Interviewer: The target is Photosystem I reaction center subunit IV from Trieres chinensis: MISRGSKVRILRKESYWFNQVGTIATIDQSGIRYPAVVRFENVNYSGTNTNNFALEELIEVSEVETKSKEA

The starting nanobody, numbered sequentially along its chain, is: DVQLVESGGGLVQPGGSLRLSCAASGRTSSIYASGWFRQAPGKEREFIGAILWSTGIPYYALSEYGRFTISRDNSKNTLYLQMNSLRPEDTAVYYCAANRDGFGTESGRYDYWGQGTLVTVSS

This is the structural model for those sequences.
């Protein structure tokens, strides 16, 4: 189960951070639609470095994969 | 509990294709994600790809561009791995894995494992 501190890759194609890796800041347990708050090292167009995602939009990756050989 | 059984492994020539199957049984409604790993002799277990069971959306390891396809039969509890353009480097034991509470690339996140099916790519 992903939790605070987990590294996740963003699968939401419309996201500024699509296919980028962020860190789970918190996961809401109340059953809301976008429970996972993910923090990124870079900001989007509005100067924000976080967003909320559904769990299905995230895949947990290792530190090795976070430094991946993106070509 | 969930039981996984792989099948479809065997000997295949370089450039050939092979489809592996992973039949799931037991409490299959509890599966959140399932996927494929492989382990070549003397190497660590390597992630190939995984699929969310509810959506059928797959994620593939970046190193496996375009040769492998993961799919799930909606009417069966069966996960597939279609392997094309096989190379000798693909020789390994292929494992099916599943878990109840995560979608991830690390083998340690998977609670259920099959016994593996051997794929040998040789001329």
């Amino acid at each position: 189960m992903i939790s605070r501190g987990s590294k996740v890759r963003i699968l939401r194609k419309e996201s500024y951070w699509f296919n980028q890796v962020g860190t789970i800041a918190t996961i809401d347990q109340s059953g809301i639609r976008y429970p996972a708050v993910v923090r990124f090292e870079n900001v989007n167009y509005s100067g924000t470095n976080t967003n909320n995602f559904a769990l299905e939009e995230l895949i947990e990756v290792s530190e090795v994969e976070t430094k991946s050989k993106e070509a | 509990d969930v039981q996984l059984v792989e099948s479809g492994g065997g000997l295949v020539q370089p450039g050939g294709s092979l489809r592996l199957s992973c039949a799931a049984s037991g409490r299959t409604s509890s599966i959140y994600a399932s996927g494929w790993f492989r382990q070549a002799p003397g190497k660590e277990r390597e992630f190939i790809g995984a699929i969310l069971w509810s959506t059928g959306i797959p994620y593939y390891a970046l190193s496996e561009y375009g040769r492998f396809t993961i799919s799930r039969d909606n009417s069966k509890n069966t996960l597939y791995l279609q392997m094309n353009s096989l190379r000798p480097e693909d020789t390994a034991v292929y494992y099916c894995a599943a878990n109840r509470d995560g979608f991830g690339t690390e083998s340690g996140r998977y609670d259920y494992w099959g016994q593996g099916t051997l794929v040998t790519v040789s001329s």

Designer: All structures and binding effects here are computed predictions, not measurements.

Interviewer: What does the first swap, E106L in the binder's CDR3, do?

Designer: The starting design has no reliable placement on the target, so E106 has no contacts to assign. The variant underperforms in silico and is dropped. Its placement is also uncertain, leaving no structural explanation.

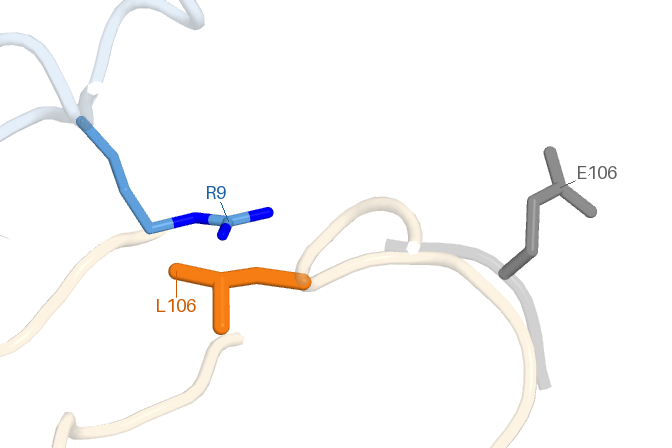
E106L near target R9, with the old binder overlaid on the new pose, the old side chain gray, the new one orange and target residues blue. Only one of the repeated predictions is pictured each time, with dashes for its possible hydrogen bonds; the text counts only contacts that most of the models share.

Interviewer: What about S54R in CDR2, together with D101Y, F103L and G104T in CDR3?

Designer: Again, the old residues have no dependable contacts. This combination is expected to enhance affinity and becomes the running best.

CDR3 now settles along a target strand. Binder L103 rests against target I59 and forms a backbone-to-backbone hydrogen bond with target E60, while binder T104 touches and hydrogen-bonds to that same glutamate. Binder Y101 contacts target M1, I2 and E60, hydrogen-bonding to the backbone of the first two and to the glutamate. Binder R54 finds no lasting partner. Strand pairing probably helps, but no single swap can take the credit.

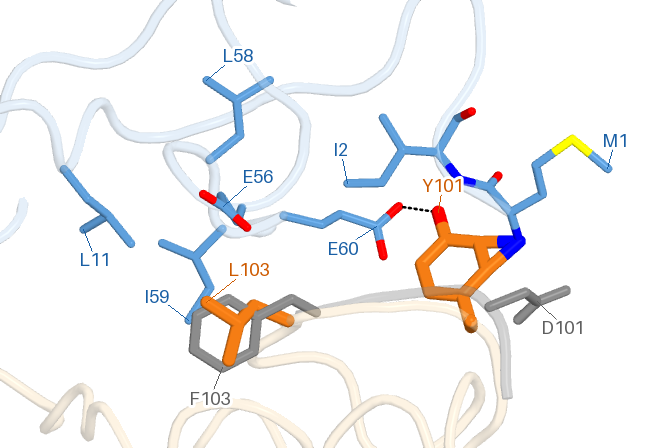
F103L and D101Y with target M1, I2, I59 and E60.

Interviewer: How does T104S fare on that design?

Designer: The threonine both touches and hydrogen-bonds to target E60. Serine is predicted to be tolerated, with no real change, so the running best keeps threonine. The hydrogen bond survives without the packing. Binder Y101 loses target I2 and E60, but new contacts may compensate, including a hydrogen bond from binder Y32 to the backbone of target E56.

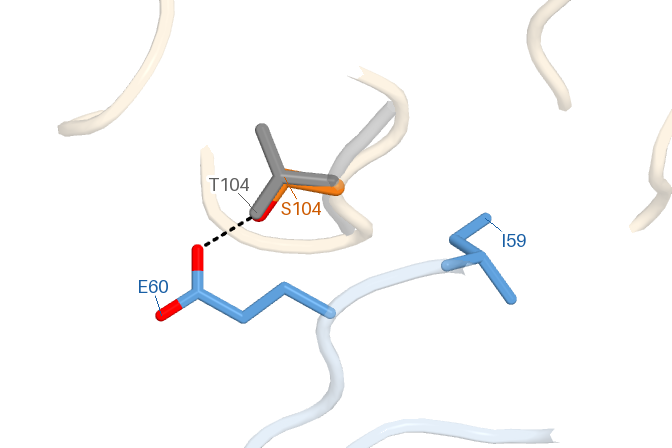
T104S beside target I59 and E60.

Interviewer: And E106S?

Designer: Binder E106 now lies across target E60, V61 and S62, hydrogen-bonding to the backbone of the last. The swap is expected to reduce affinity. Serine only grazes target E60, and binder Y59 loses its hold on target R9 and I59. The side chain is probably too short to cover this stretch, so glutamate stays.

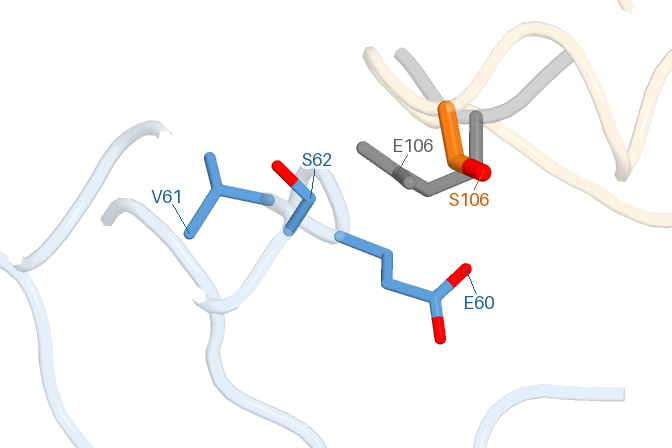
E106S with target E60, V61 and S62.

Interviewer: What happens with E106N?

Designer: It replaces the same glutamate spanning target E60 to S62. This design is probably less likely to bind, by the model, and is not kept. Asparagine makes only glancing contact with target E60 and S62, while binder Y101 loses target I2 and E60. A shorter polar side chain may pack poorly here.

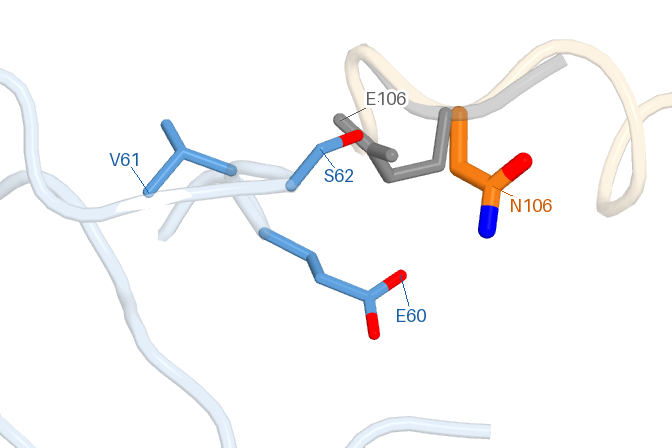
E106N with target E60, V61 and S62.

Interviewer: And threonine there, E106T?

Designer: The comparison is still with glutamate's packing and its hydrogen bond to target S62. The variant is expected to be a weaker binder and is set aside. Threonine just brushes target V61 and S62, and binder Y101 loses the same partners. Limited reach is again a plausible cause.

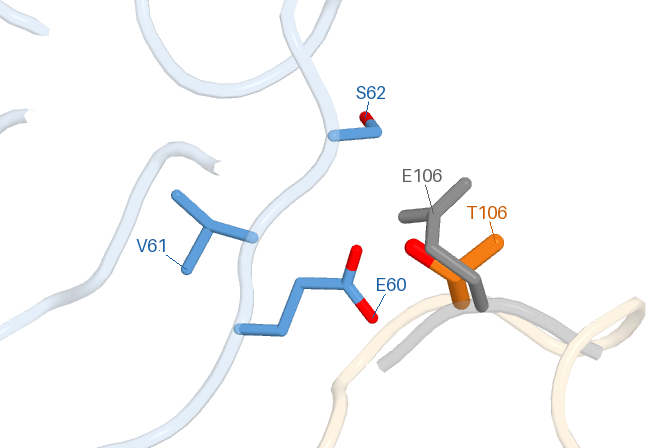
E106T with target E60, V61 and S62.

Interviewer: What does R54H do in CDR2?

Designer: Binder R54 has no consistent contact with the target. Predicted binding is essentially unchanged, and arginine stays. Histidine finds no steady partner either, which suggests that this side chain contributes little to the interface.

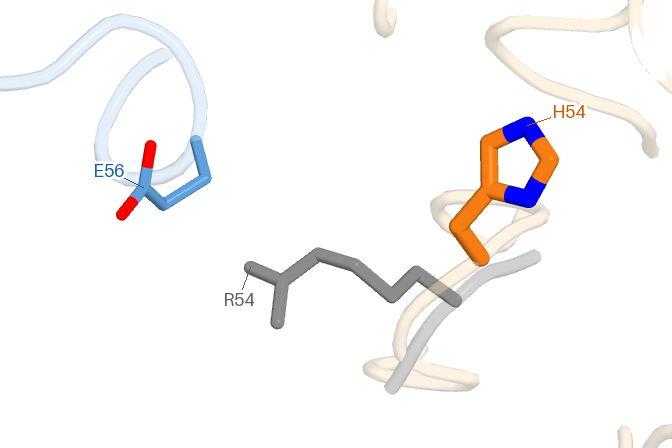
R54H near target E56.

Interviewer: Back in CDR3, what about Y101R?

Designer: The tyrosine links target M1 and I2 with target E60 through packing and hydrogen bonds. Arginine is predicted to be damaging and is not adopted. It touches only target M1, and binder Y59 loses target R9 and I59. A positive charge may sit poorly near the target's amino terminus, which is usually positive too.

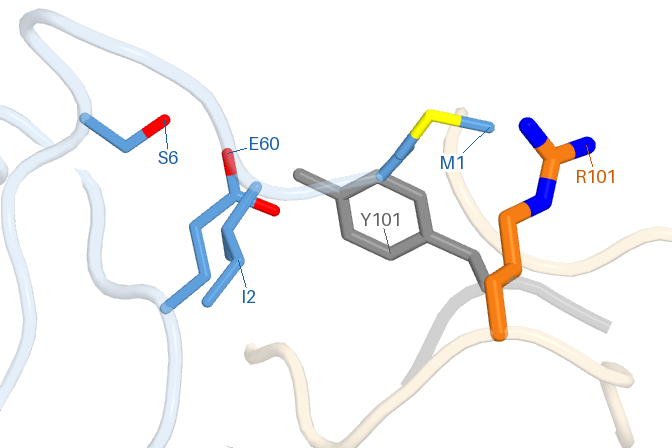
Y101R with target M1, I2, S6 and E60.

Interviewer: How does L52R compare?

Designer: Binder L52, in CDR2, leans on E56 in a target helix. The swap is predicted to be neutral, so leucine remains. Arginine packs against the same glutamate without forming a salt bridge, while binder Y59 and L62 lose contact with target R9. Its hydrocarbon stem may simply stand in for leucine.

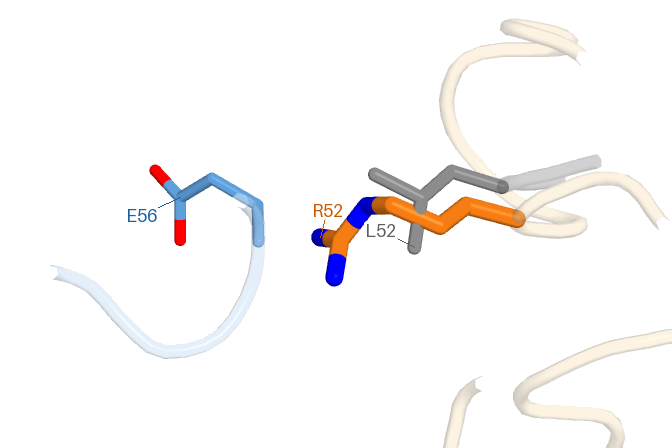
L52R beside target E56.

Interviewer: The next round combines L103Y, T104Y, T105D and Y110W. What happens?

Designer: Binder L103 and T105 pair with the backbone of target E60 and touch target I59, with that threonine also reaching target V61. Binder T104 hydrogen-bonds to target E60, while binder Y110 has no regular partner. The combination is far less likely to bind, by the model, and is discarded.

No reliable placement remains. Larger rings and a negative charge near target E60 could disrupt the strand pairing, though the swaps cannot be judged separately.

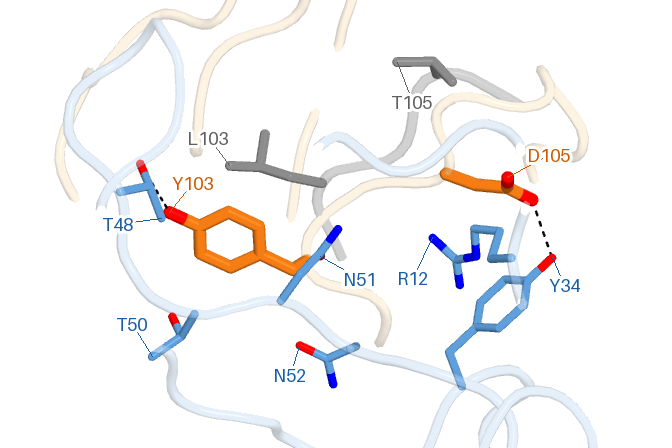
L103Y and T105D, with the old binder overlaid on the new pose, near target R12, Y34, T48, T50, N51 and N52.

Interviewer: What if Y101D restores the starting aspartate?

Designer: That removes the ring contacting target M1, I2 and E60. The swap is predicted to be tolerated, with about the same result, and tyrosine stays in the running best.

Aspartate touches only target M1, but binder R109 gains a hydrogen bond to that residue's backbone, and binder T104 gains one to the backbone of target E60. These may offset the loss. The ring appears dispensable, so arginine's earlier result may reflect its charge or shape.

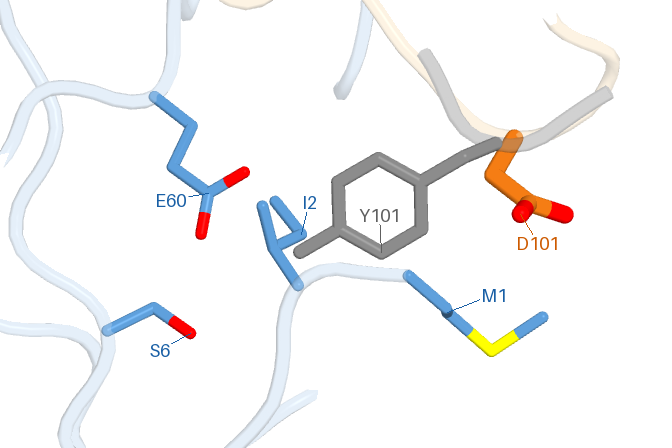
Y101D with target M1, I2, S6 and E60.

Interviewer: And Y59W in CDR2?

Designer: Binder Y59 nestles against target R9, L11 and I59 and hydrogen-bonds to the arginine. Tryptophan underperforms in silico, so tyrosine is retained. The binder can no longer be placed with confidence. The bulkier ring may fit this patch poorly, and it lacks tyrosine's hydroxyl.

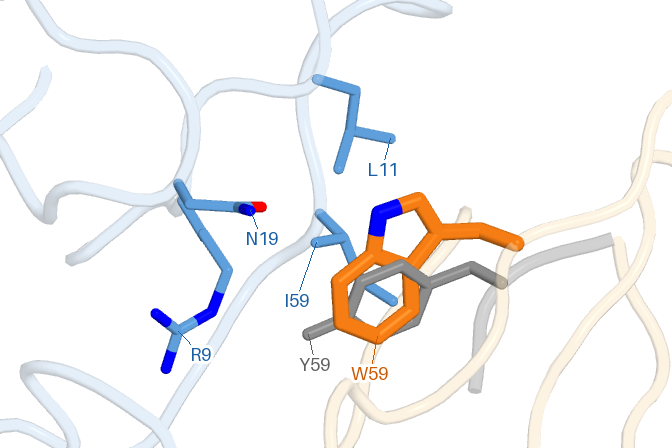
Y59W with target R9, L11, N19 and I59.

Interviewer: What comes of R54S, G56E, L103F and T105S together?

Designer: Binder R54 and G56 have no stable contacts. Binder L103 and T105 hold target I59 and the backbone of target E60, and the threonine also touches target V61. The set is expected to reduce affinity sharply and is dropped. With no trustworthy pose, contacts cannot identify the cause, and no individual swap can be blamed.

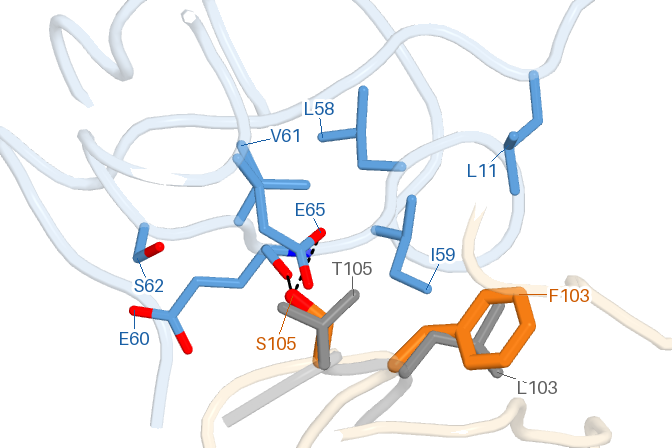
T105S and L103F with target L11, I59, E60 and V61.

Interviewer: What about R109L on its own?

Designer: Binder R109, in CDR3, lies against target E60 and forms a salt bridge with it. Leucine is predicted to be severely damaging, so arginine stays. The design loses any well-defined placement. Leucine cannot supply the positive charge, which suggests that the salt bridge anchors the loop.

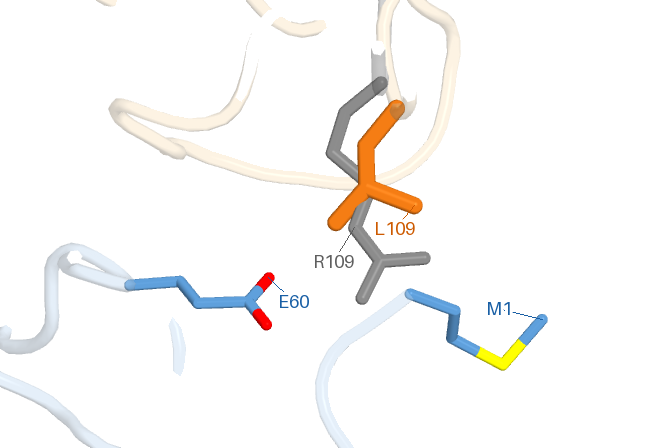
R109L with target M1 and E60.

Interviewer: How does E106L fare when made on the running best?

Designer: Here the glutamate covers target E60, V61 and S62 and hydrogen-bonds to the serine's backbone. The leucine variant outperforms it in silico and becomes the running best.

Leucine keeps that packing without the hydrogen bond, although binder Y59 loses its packing against target R9. Hydrocarbon surface seems to matter most here, and serine, asparagine and threonine offer less of it. The same swap underperforms on the starting design, perhaps because CDR3 has no settled position there from which to use it.

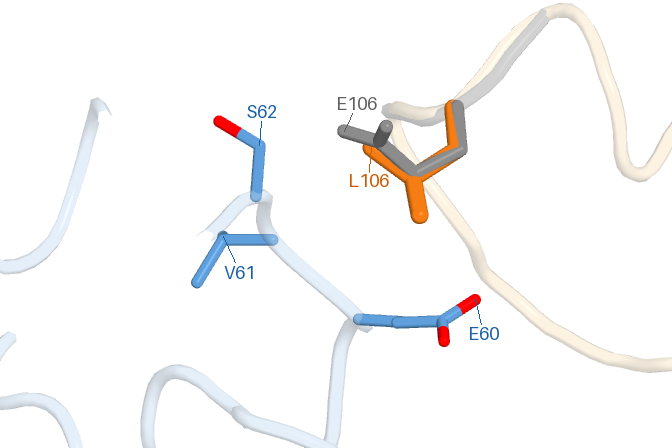
E106L with target E60, V61 and S62.

Interviewer: What about a round with L52S, Y101E, L103F and L106E?

Designer: Binder L52 touches target E56, and binder Y101 contacts target M1, I2 and E60. Binder L103 holds target I59 and E60, while binder L106 covers target E60 to S62. The result is expected to be a weaker binder and is not carried forward.

Binder S52 has no steady partner, and binder E101 keeps only target M1. Binder E106 regains its hydrogen bond to target S62 but leaves target E60, whereas binder F103 adds contact with target L11. The lost packing may outweigh the gains.

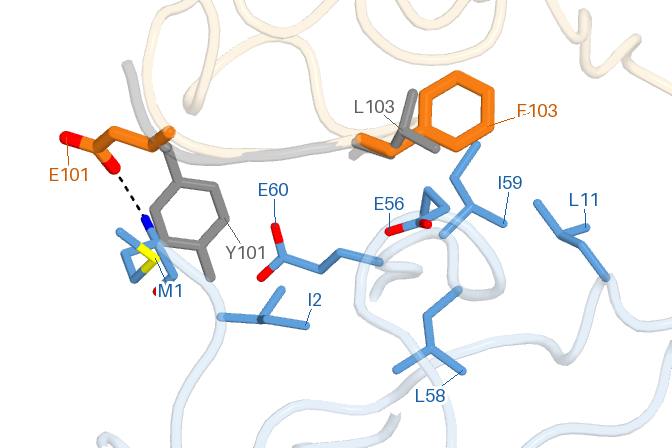
L103F and Y101E with target M1, I2, L11, I59 and E60.

Interviewer: And L103F alone?

Designer: The leucine sits against target I59 and pairs with the backbone of target E60. Restoring the starting phenylalanine is predicted to be advantageous, and this becomes the running best.

It preserves both interactions and also reaches target L11, while binder Y59 regains its packing against target R9. The ring probably fills this hydrophobic patch more fully. A swap's value can thus be hidden when it arrives with others.

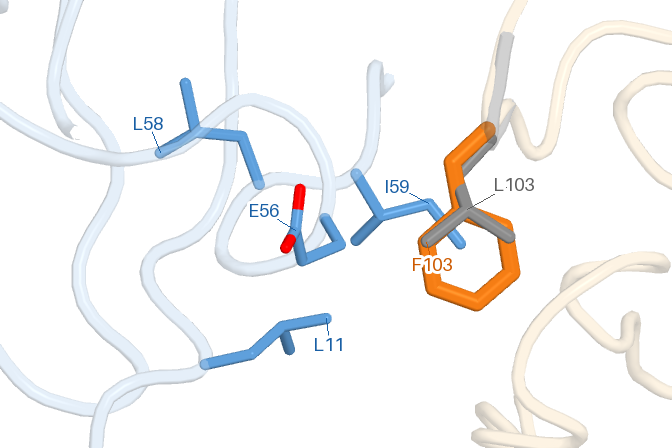
L103F with target L11, E56, L58 and I59.

Interviewer: What does T104S do in this setting?

Designer: The threonine still touches and hydrogen-bonds to target E60. This time serine is expected to reduce affinity, so threonine stays.

Serine keeps only the hydrogen bond, and binder Y101 again loses target I2 and E60, although binder L62 gains target E65 and K67. Threonine's methyl group may help seat the loop. Similar losses accompany the earlier neutral result, however, so the contacts do not fully explain the difference.

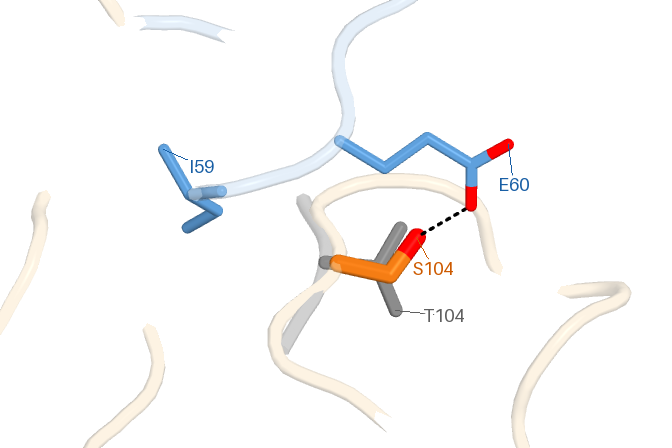
T104S beside target I59 and E60.

Interviewer: Which design is best overall?

Designer: It carries S54R, D101Y, G104T and E106L, with binder F103 as in the start. It is expected to be a far stronger binder than the starting nanobody, though its interface is predicted with only moderate confidence.

Its sequence is: DVQLVESGGGLVQPGGSLRLSCAASGRTSSIYASGWFRQAPGKEREFIGAILWRTGIPYYALSEYGRFTISRDNSKNTLYLQMNSLRPEDTAVYYCAANRYGFTTLSGRYDYWGQGTLVTVSS

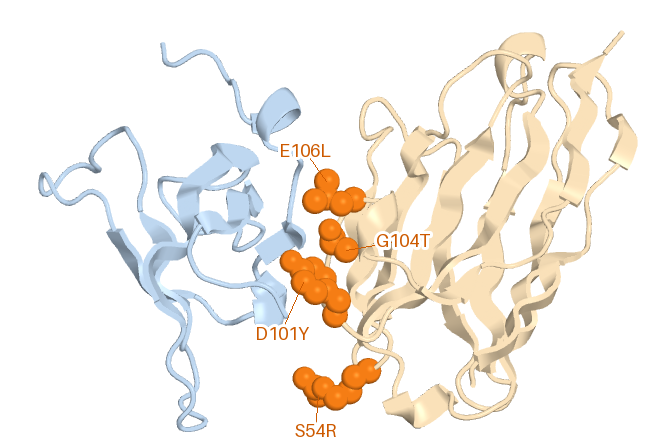
The whole final complex, with the target pale blue, the binder pale orange and side chains that differ from the start as orange spheres.

Interviewer: What does this target want from a binder?

Designer: The predictions favor a CDR3 that pairs with the backbone of target E60 through binder F103 and T105. Around that glutamate, they favor a salt bridge from binder R109 and both packing and a hydrogen bond from binder T104.

They also favor hydrophobic cover nearby: binder F103 and Y59 over target L11 and I59, with the tyrosine hydrogen-bonding to target R9, and binder L106 across target E60 to S62. Other binder positions look more forgiving, with 52 accepting leucine or arginine, 54 arginine or histidine, and 101 tyrosine or aspartate.

On the binder, the predictions argue against small polar residues at 106, arginine at 101, tryptophan at 59 and, in the best design, serine at 104. The largest predicted losses come from removing the arginine at 109 and from combined swaps that alter both 103 and 105.